# A nanobody against a fungal LSm4 protein

The target is U6 snRNA-associated Sm-like protein LSm4 from Basidiomycota, possibly a single domain of it: MTVLTLIEERGRAQLVELKNGETFNGHLVACDNFMNLTIKEVYQTSADGERFWKLPEAYIRGNNIKYIRVAEQ

The starting binder is a 119-residue nanobody (VHH): QVKLQESGGGLVQPGESLTLSCAVSVRDFSAYRMGWYRQAPGKQREMVASITLFGVTYYLDSVKGRFTVSRDNTKNTVKLQMNSLKPEDTAIYYCNAKLLEDGEQVAYWGQGTQVTVSS

This is the structural model for those sequences.
């Protein structure tokens, strides 16, 4: 169910927070049945919010995800 | 050339509120991560609040629930709403702007504004 919702959000900006508190902001490219995500044009932010990095692409394992939020509707 | 100007500091009593504002002179404000840091005499500078270019906020534990950071990308401003102020919040507050240039984090700082909470 949530996988189908995420497939419809491809290309839109997403905020992904991991269980360790790091966040990833980027555009969802792919999502599999285990909620493993491929996101592009990614800004990664440390858990304390003080450091950040730009990545061309990130693969995020679904079991590390705390929540996902679409940045804009 | 990046220029940051803080305002809104002052002397208040415990329990009162203040709003700090930071005016930012840059070409593409929406690309910057903004933040507020503070430094009390004899202490290390510490992050109080920050807000990413996507609107995600971070707070120092001791101010969480009392302080709110916000940004207005149309006015190139960042604000810090400080409620329920305590004497421990007395410090110089600095506006901070960060972005990535060639993969490297670059930071710019304002001159600071004094907040004093009387005991």

The site on the target consists of a loop, Ser46 to Arg51, and neighboring strands that display Leu15, Thr23, Asn25, Tyr43, Thr45, Phe52, Trp53 and Lys54. The nanobody meets it with all three complementarity-determining regions (CDRs) and with framework residues Tyr37 and Met47. Residues are numbered sequentially along each chain, not by an antibody scheme.

All structures and binding outcomes here are computed predictions, and none comes from an experiment. Each candidate is made from, and compared with, the baseline: the best design up to that point.

## CDR2 and CDR3 along the target's strands

Lys98Asn + Leu100Met comes out behind in the prediction. In the baseline, CDR3 Lys98 hydrogen-bonds to the backbone of target Glu50 and rests against target Phe52, while binder Leu100 lies among target Tyr43, Phe52, Trp53 and Lys54. The candidate cannot be placed reliably, so its contacts are unknown. Asparagine may lack lysine's reach, and flexible methionine may fit less snugly than leucine.

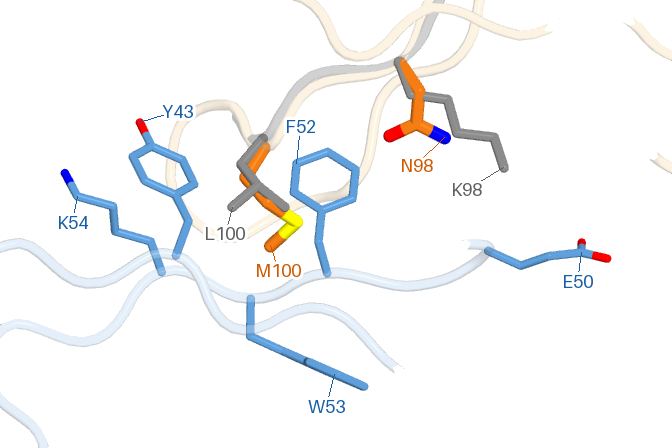
Lys98Asn + Leu100Met laid onto the baseline pose, with old side chains in gray, new ones in orange and target Tyr43, Glu50, Phe52, Trp53 and Lys54 in blue. These views use one predicted model apiece and draw its polar contacts as dashes; the text follows the consensus of the predictions, so the two can differ.

With Tyr58Ile + Leu100Ile, predicted affinity falls. CDR2 Tyr58 normally hydrogen-bonds to target Thr23 and covers target Thr45 and Gly49. Isoleucine offers neither the hydroxyl nor the flat ring, and at binder position 100 it moves the branch closer to the backbone. No dependable pose emerges, and either replacement could be responsible.

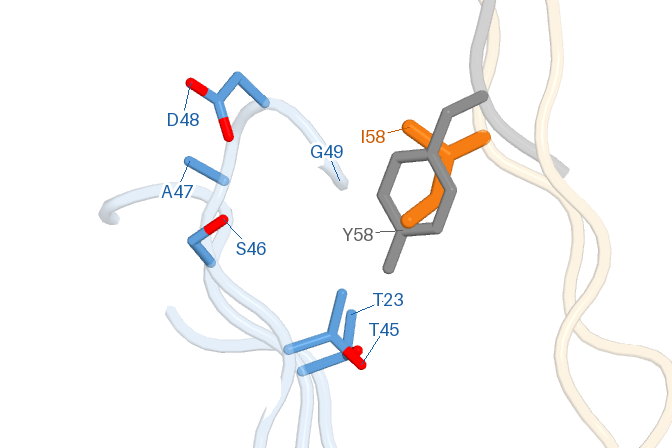
Tyr58Ile beside target Thr23, Thr45 and loop residues Ser46 to Gly49.

The predicted effect of Phe54Leu + Gln105Trp is negative. CDR2 Phe54 sits against target Asn25 and Tyr43, while CDR3 Gln105 both touches target Phe52 and hydrogen-bonds to its backbone. The candidate's binding mode is unresolved. A bulky indole may be unable to reproduce glutamine's bond, although the leucine could also contribute.

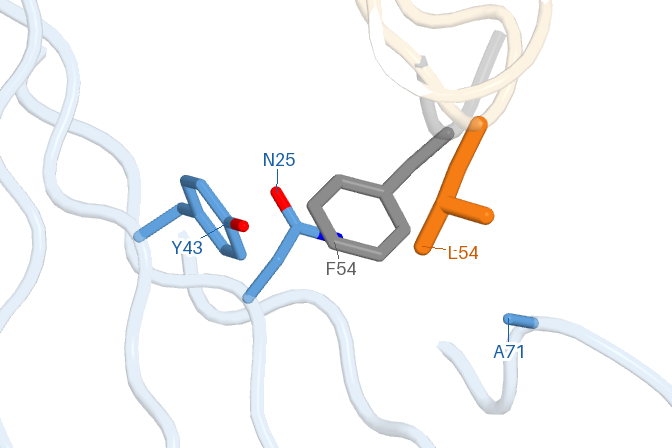
Phe54Leu superimposed on the baseline pose, near target Asn25, Tyr43 and Ala71.

Tyr58Ser + Lys98Asn is predicted to be deleterious, and yields no trustworthy model of the complex. Both new side chains can form hydrogen bonds, but both are shorter than those they replace. They plausibly fall short of target Thr23 and the Glu50 backbone, respectively, while giving up nonpolar surface.

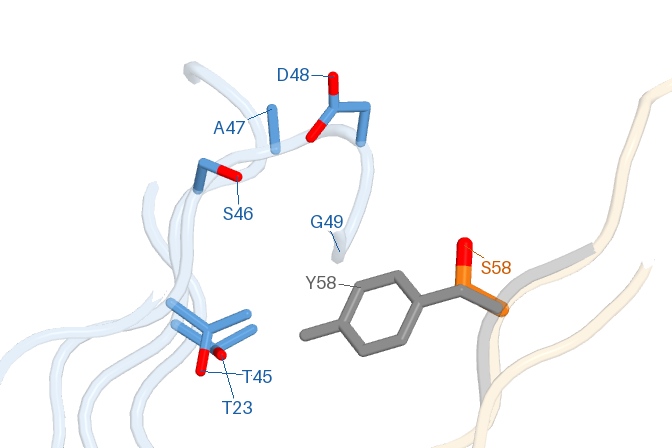
Tyr58Ser placed in the baseline pose, with target Thr23, Thr45 and Ser46 to Gly49.

Predicted affinity falls for Ser50Asp + Leu53Tyr, both in CDR2. In the baseline, binder Ser50 only grazes target Gly49, and binder Leu53 leans on target Tyr43. Where the candidate sits is uncertain. Aspartate would bring negative charge toward a target loop that already carries Asp48 and Glu50, and tyrosine would need more room than leucine.

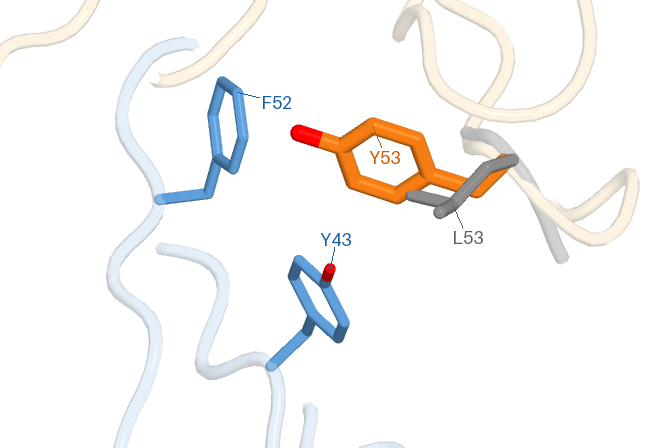
Leu53Tyr overlaid on the baseline pose, next to target Tyr43 and Phe52.

Leu100Phe, on its own, comes out behind in the prediction. Leucine's contacts with target Tyr43, Phe52, Trp53 and Lys54 give way to an arrangement that cannot be modelled with confidence. Aromatic neighbors do not guarantee a place for another ring, and shape probably matters here as well as hydrophobicity.

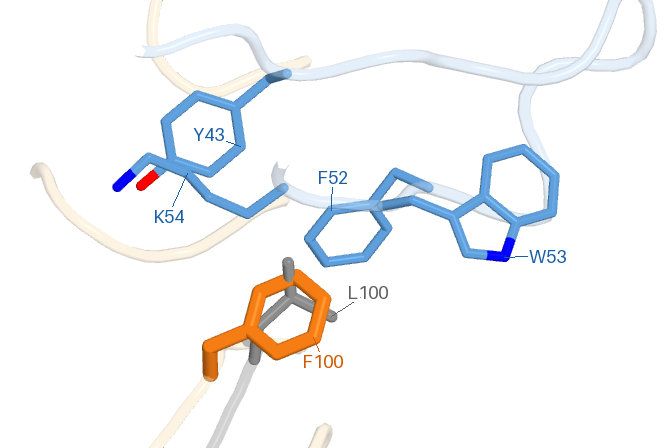
Leu100Phe set into the baseline pose among target Tyr43, Phe52, Trp53 and Lys54.

Phe54Asn is predicted to be roughly neutral, and the baseline is retained. The ring's packing against target Asn25 and Tyr43 is exchanged for a hydrogen bond to Asn25. The pose also shifts, and framework Tyr37 gains packing against target Glu50. These gains may offset the lost surface, suggesting that binder position 54 need not be aromatic.

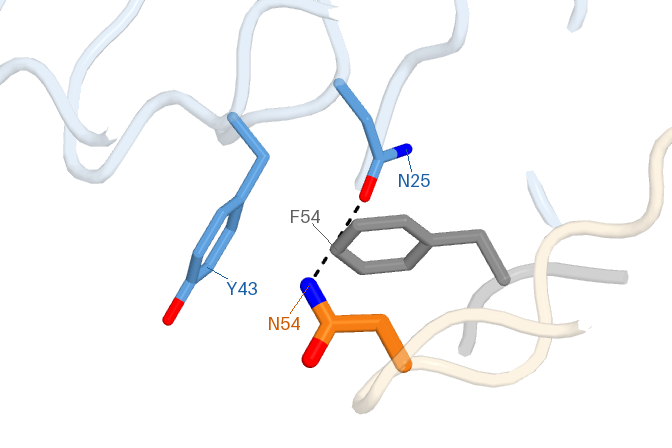
Phe54Asn with target Asn25 and Tyr43.

For Phe54Met + Tyr58Ser, the predicted effect is negative, with no well-defined pose. The pair removes the binder's rings from both the Asn25–Tyr43 patch and the Thr23–Thr45 patch of the target. Since position 54 tolerates asparagine, suspicion falls more on the loss of Tyr58, though neither replacement is tested alone. The starting design remains the baseline.

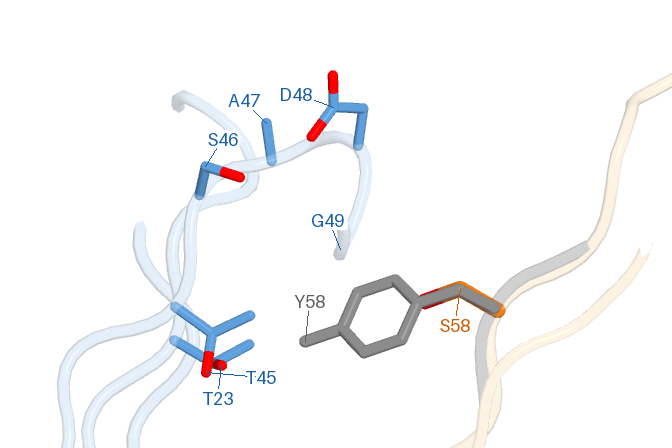
Tyr58Ser mapped onto the baseline pose, facing target Thr23, Thr45 and Ser46 to Gly49.

## Around target Phe52

Arg33Met + Leu53Glu comes out ahead in the prediction and becomes the baseline. CDR1 Arg33 hydrogen-bonds to target Thr45 and contacts Thr45 and Phe52, whereas Met33 lies along target Glu50, Arg51 and Phe52. At binder position 53, glutamate touches target Phe52 instead of Tyr43.

Elsewhere, binder Ser50 gains a hydrogen bond to the backbone of target Gly49 and binder Tyr58 reaches target Ala47, while binder Lys98 loses contact with target Phe52. A slim, uncharged methionine may let the target loop settle more closely against the binder, but this pair alone cannot apportion the credit.

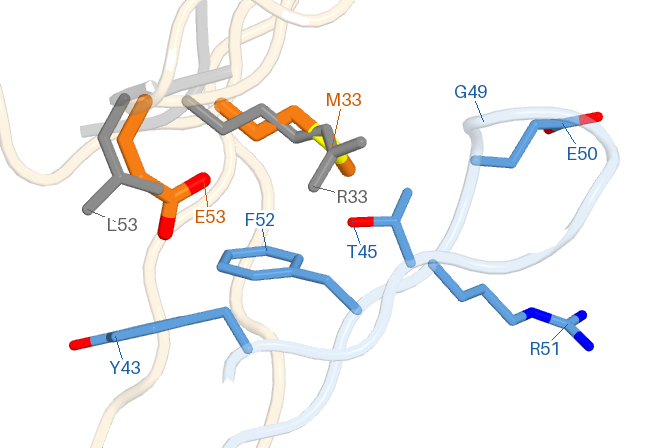
Arg33Met + Leu53Glu with target Tyr43, Thr45 and Gly49 to Phe52.

Predicted affinity falls sharply with Met33Ile + Gln105Lys, and no credible pose is found. Both original residues touch target Phe52, and Gln105 also bonds to its backbone. Branched isoleucine may not follow methionine's path along the target loop. Lysine, for its part, cannot accept a hydrogen bond and would add positive charge near target Arg51.

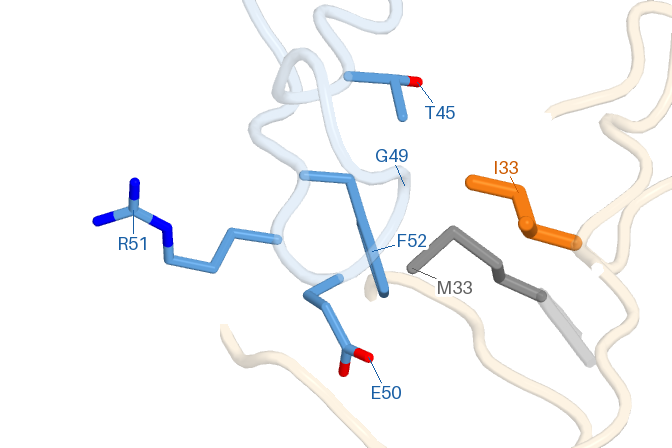
Met33Ile near target Thr45 and Gly49 to Phe52.

Leu99Val + Ala107Asp is predicted to be beneficial, and both CDR3 replacements are carried forward. Binder residue 99 only brushes target Phe52 before and after, and residue 107 has no persistent target contact in either form. Binder Lys98 trades its hydrogen bond to the backbone of target Glu50 for packing against that residue. These contacts do not explain the gain; an effect on CDR3 conformation is one possibility.

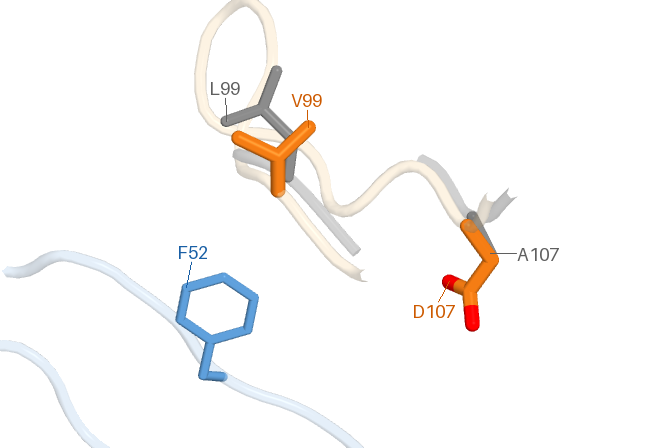
Leu99Val + Ala107Asp, shown with target Phe52.

With Glu53Leu, predicted affinity rises, giving a new baseline. Glutamate touches only target Phe52, whereas the restored leucine spans Tyr43 and Phe52. A nonpolar side chain probably suits these aromatic surfaces better than a carboxylate, which is costly to strip of water. The result also suggests that Met33 drove the earlier gain from Arg33Met + Leu53Glu.

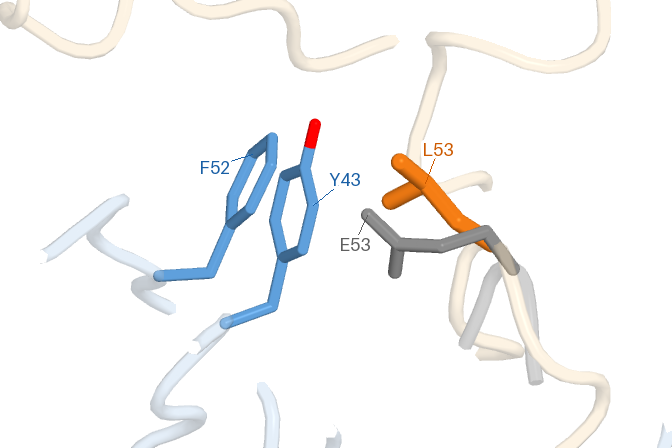
Glu53Leu beside target Tyr43 and Phe52.

## The target loop and the adjoining strand

The predicted effect of Leu100Ile + Gln105Asp is negative. Binder Ile100 keeps leucine's current partners, target Phe52, Trp53 and Lys54. Binder Asp105 loses glutamine's bond to the target Glu50 backbone, but forms a salt bridge with target Arg51 and bonds to the Phe52 backbone through both side chain and main chain. Binder Lys98 regains its bond to the Glu50 backbone and its contact with Phe52, and binder Gly103 makes a main-chain bond with target Lys54.

Against these gains, framework Tyr37 loses both its hydrogen bond and its packing with target Glu50. That loss, or the cost of desolvating aspartate, may outweigh the added polar contacts.

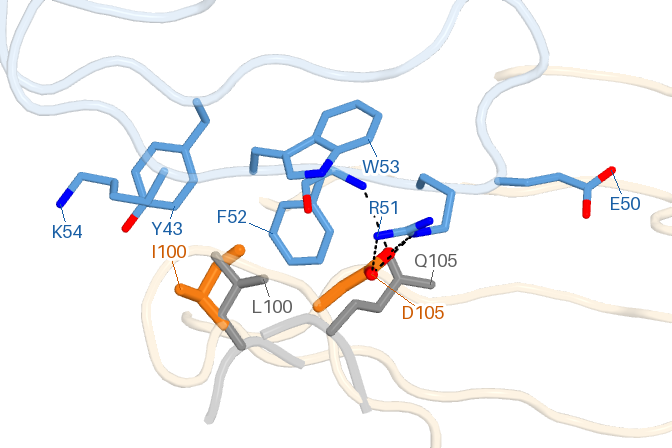
Leu100Ile + Gln105Asp with target Tyr43 and Glu50 to Lys54.

Ser50Trp comes out far behind in the prediction. Binder Ser50 makes a compact hydrogen bond to the backbone of target Gly49. Tryptophan bonds to the backbones of both Asp48 and Gly49 and presses against them, and binder Gln105 picks up target Arg51. However, binder Met33 loses target Arg51 and binder Tyr58 loses target Thr45. The large ring appears to win local contacts at the expense of the surrounding fit.

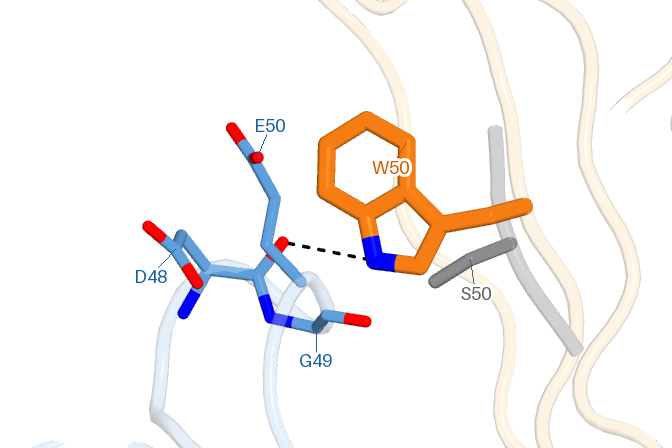
Ser50Trp against target Asp48, Gly49 and Glu50.

Met33Arg + Val99Leu, which restores two starting residues, is predicted to be strongly deleterious. Binder Arg33 returns to target Thr45 and Phe52, giving up methionine's contacts with Glu50 and Arg51, while binder residue 99 stays at the margin of Phe52. Binder Lys98 recovers contact with target Phe52, but CDR2 suffers: Ser50 loses its bond to target Gly49, Thr52 leaves target Thr45, and Leu53 leaves target Phe52. The pattern points to arginine disturbing its neighbors, although Val99Leu may share the cost.

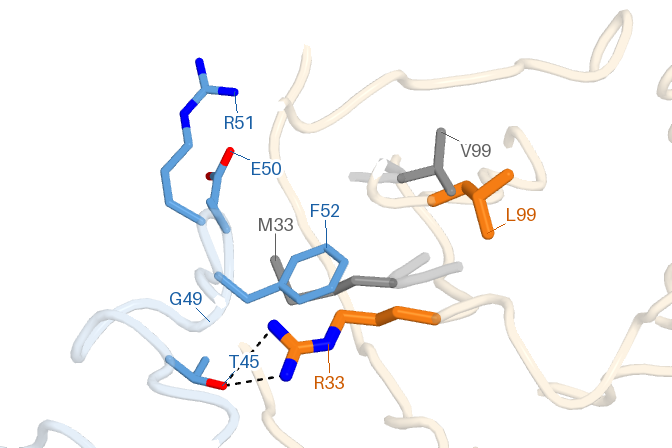
Met33Arg + Val99Leu with target Thr45 and Gly49 to Phe52.

Predicted affinity falls steeply for Ser50Val + Leu100Phe. Binder Val50 touches target Gly49 but has no hydroxyl to bond with it, and binder Phe100 reaches the same partners as leucine. Binder Lys98 and Gln105 gain contact with target Phe52 and Arg51, respectively. Meanwhile, binder Met33, Tyr37 and Thr52 lose their packing against target Arg51, Glu50 and Thr45, in that order. Leu100Phe is already unfavorable in the starting design, so the lost serine bond may be only part of the explanation.

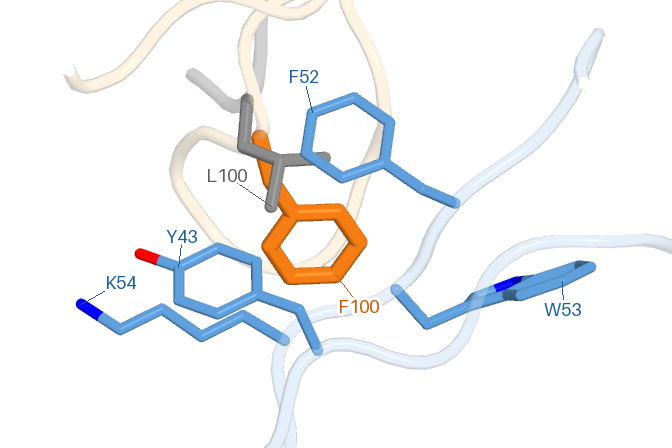
Leu100Phe alongside target Tyr43, Phe52, Trp53 and Lys54.

## The resulting complex

The best design overall is the baseline established by Glu53Leu, which differs from the start by Arg33Met + Leu99Val + Ala107Asp. It comes out far ahead of the starting nanobody in the prediction, and its interface is modelled with moderate confidence.

Its sequence is: QVKLQESGGGLVQPGESLTLSCAVSVRDFSAYMMGWYRQAPGKQREMVASITLFGVTYYLDSVKGRFTVSRDNTKNTVKLQMNSLKPEDTAIYYCNAKVLEDGEQVDYWGQGTQVTVSS

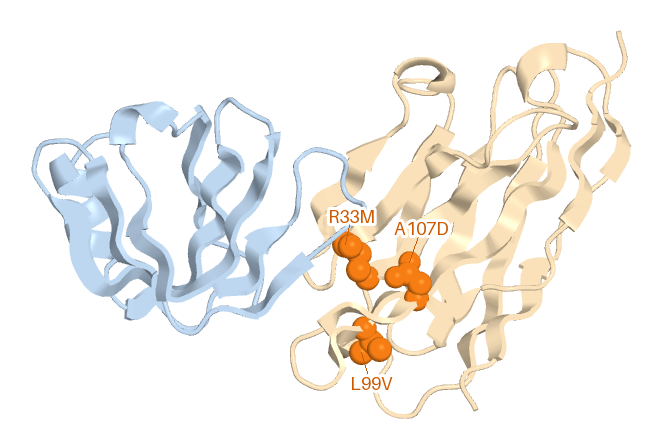
The whole final complex, with the target in pale blue, the binder in pale orange and side chains that differ from the start as orange spheres.

## What the target asks of a binder

The predictions favor moderately sized nonpolar side chains around target Phe52: methionine at binder position 33, and leucine at 53 and 100. Leucine outperforms glutamate at 53 and phenylalanine at 100 in single replacements, while the case for Met33 rests on paired ones. Val99 and Asp107 are favored together, for reasons the contacts leave open.

Along the target loop, the predictions favor a small hydrogen-bonding residue at binder position 50, with serine meeting the Gly49 backbone. The preferred design also keeps binder Tyr58 reaching from target Thr23 across Thr45 to the loop, and binder Tyr37, Met47 and Lys98 around target Glu50. Binder Gln105 bonds to the backbones of target Glu50 and Phe52. Every candidate replacing Tyr58, Lys98 or Gln105 is predicted to bind less well, though each carries a second change. Binder position 54 is more permissive, accepting phenylalanine or asparagine.

The predictions argue against bulk at binder positions 50 and 100, a carboxylate at 53 and, less directly, arginine at 33. They also caution against adding a hydrogen bond or salt bridge at the expense of the existing fit around the target loop.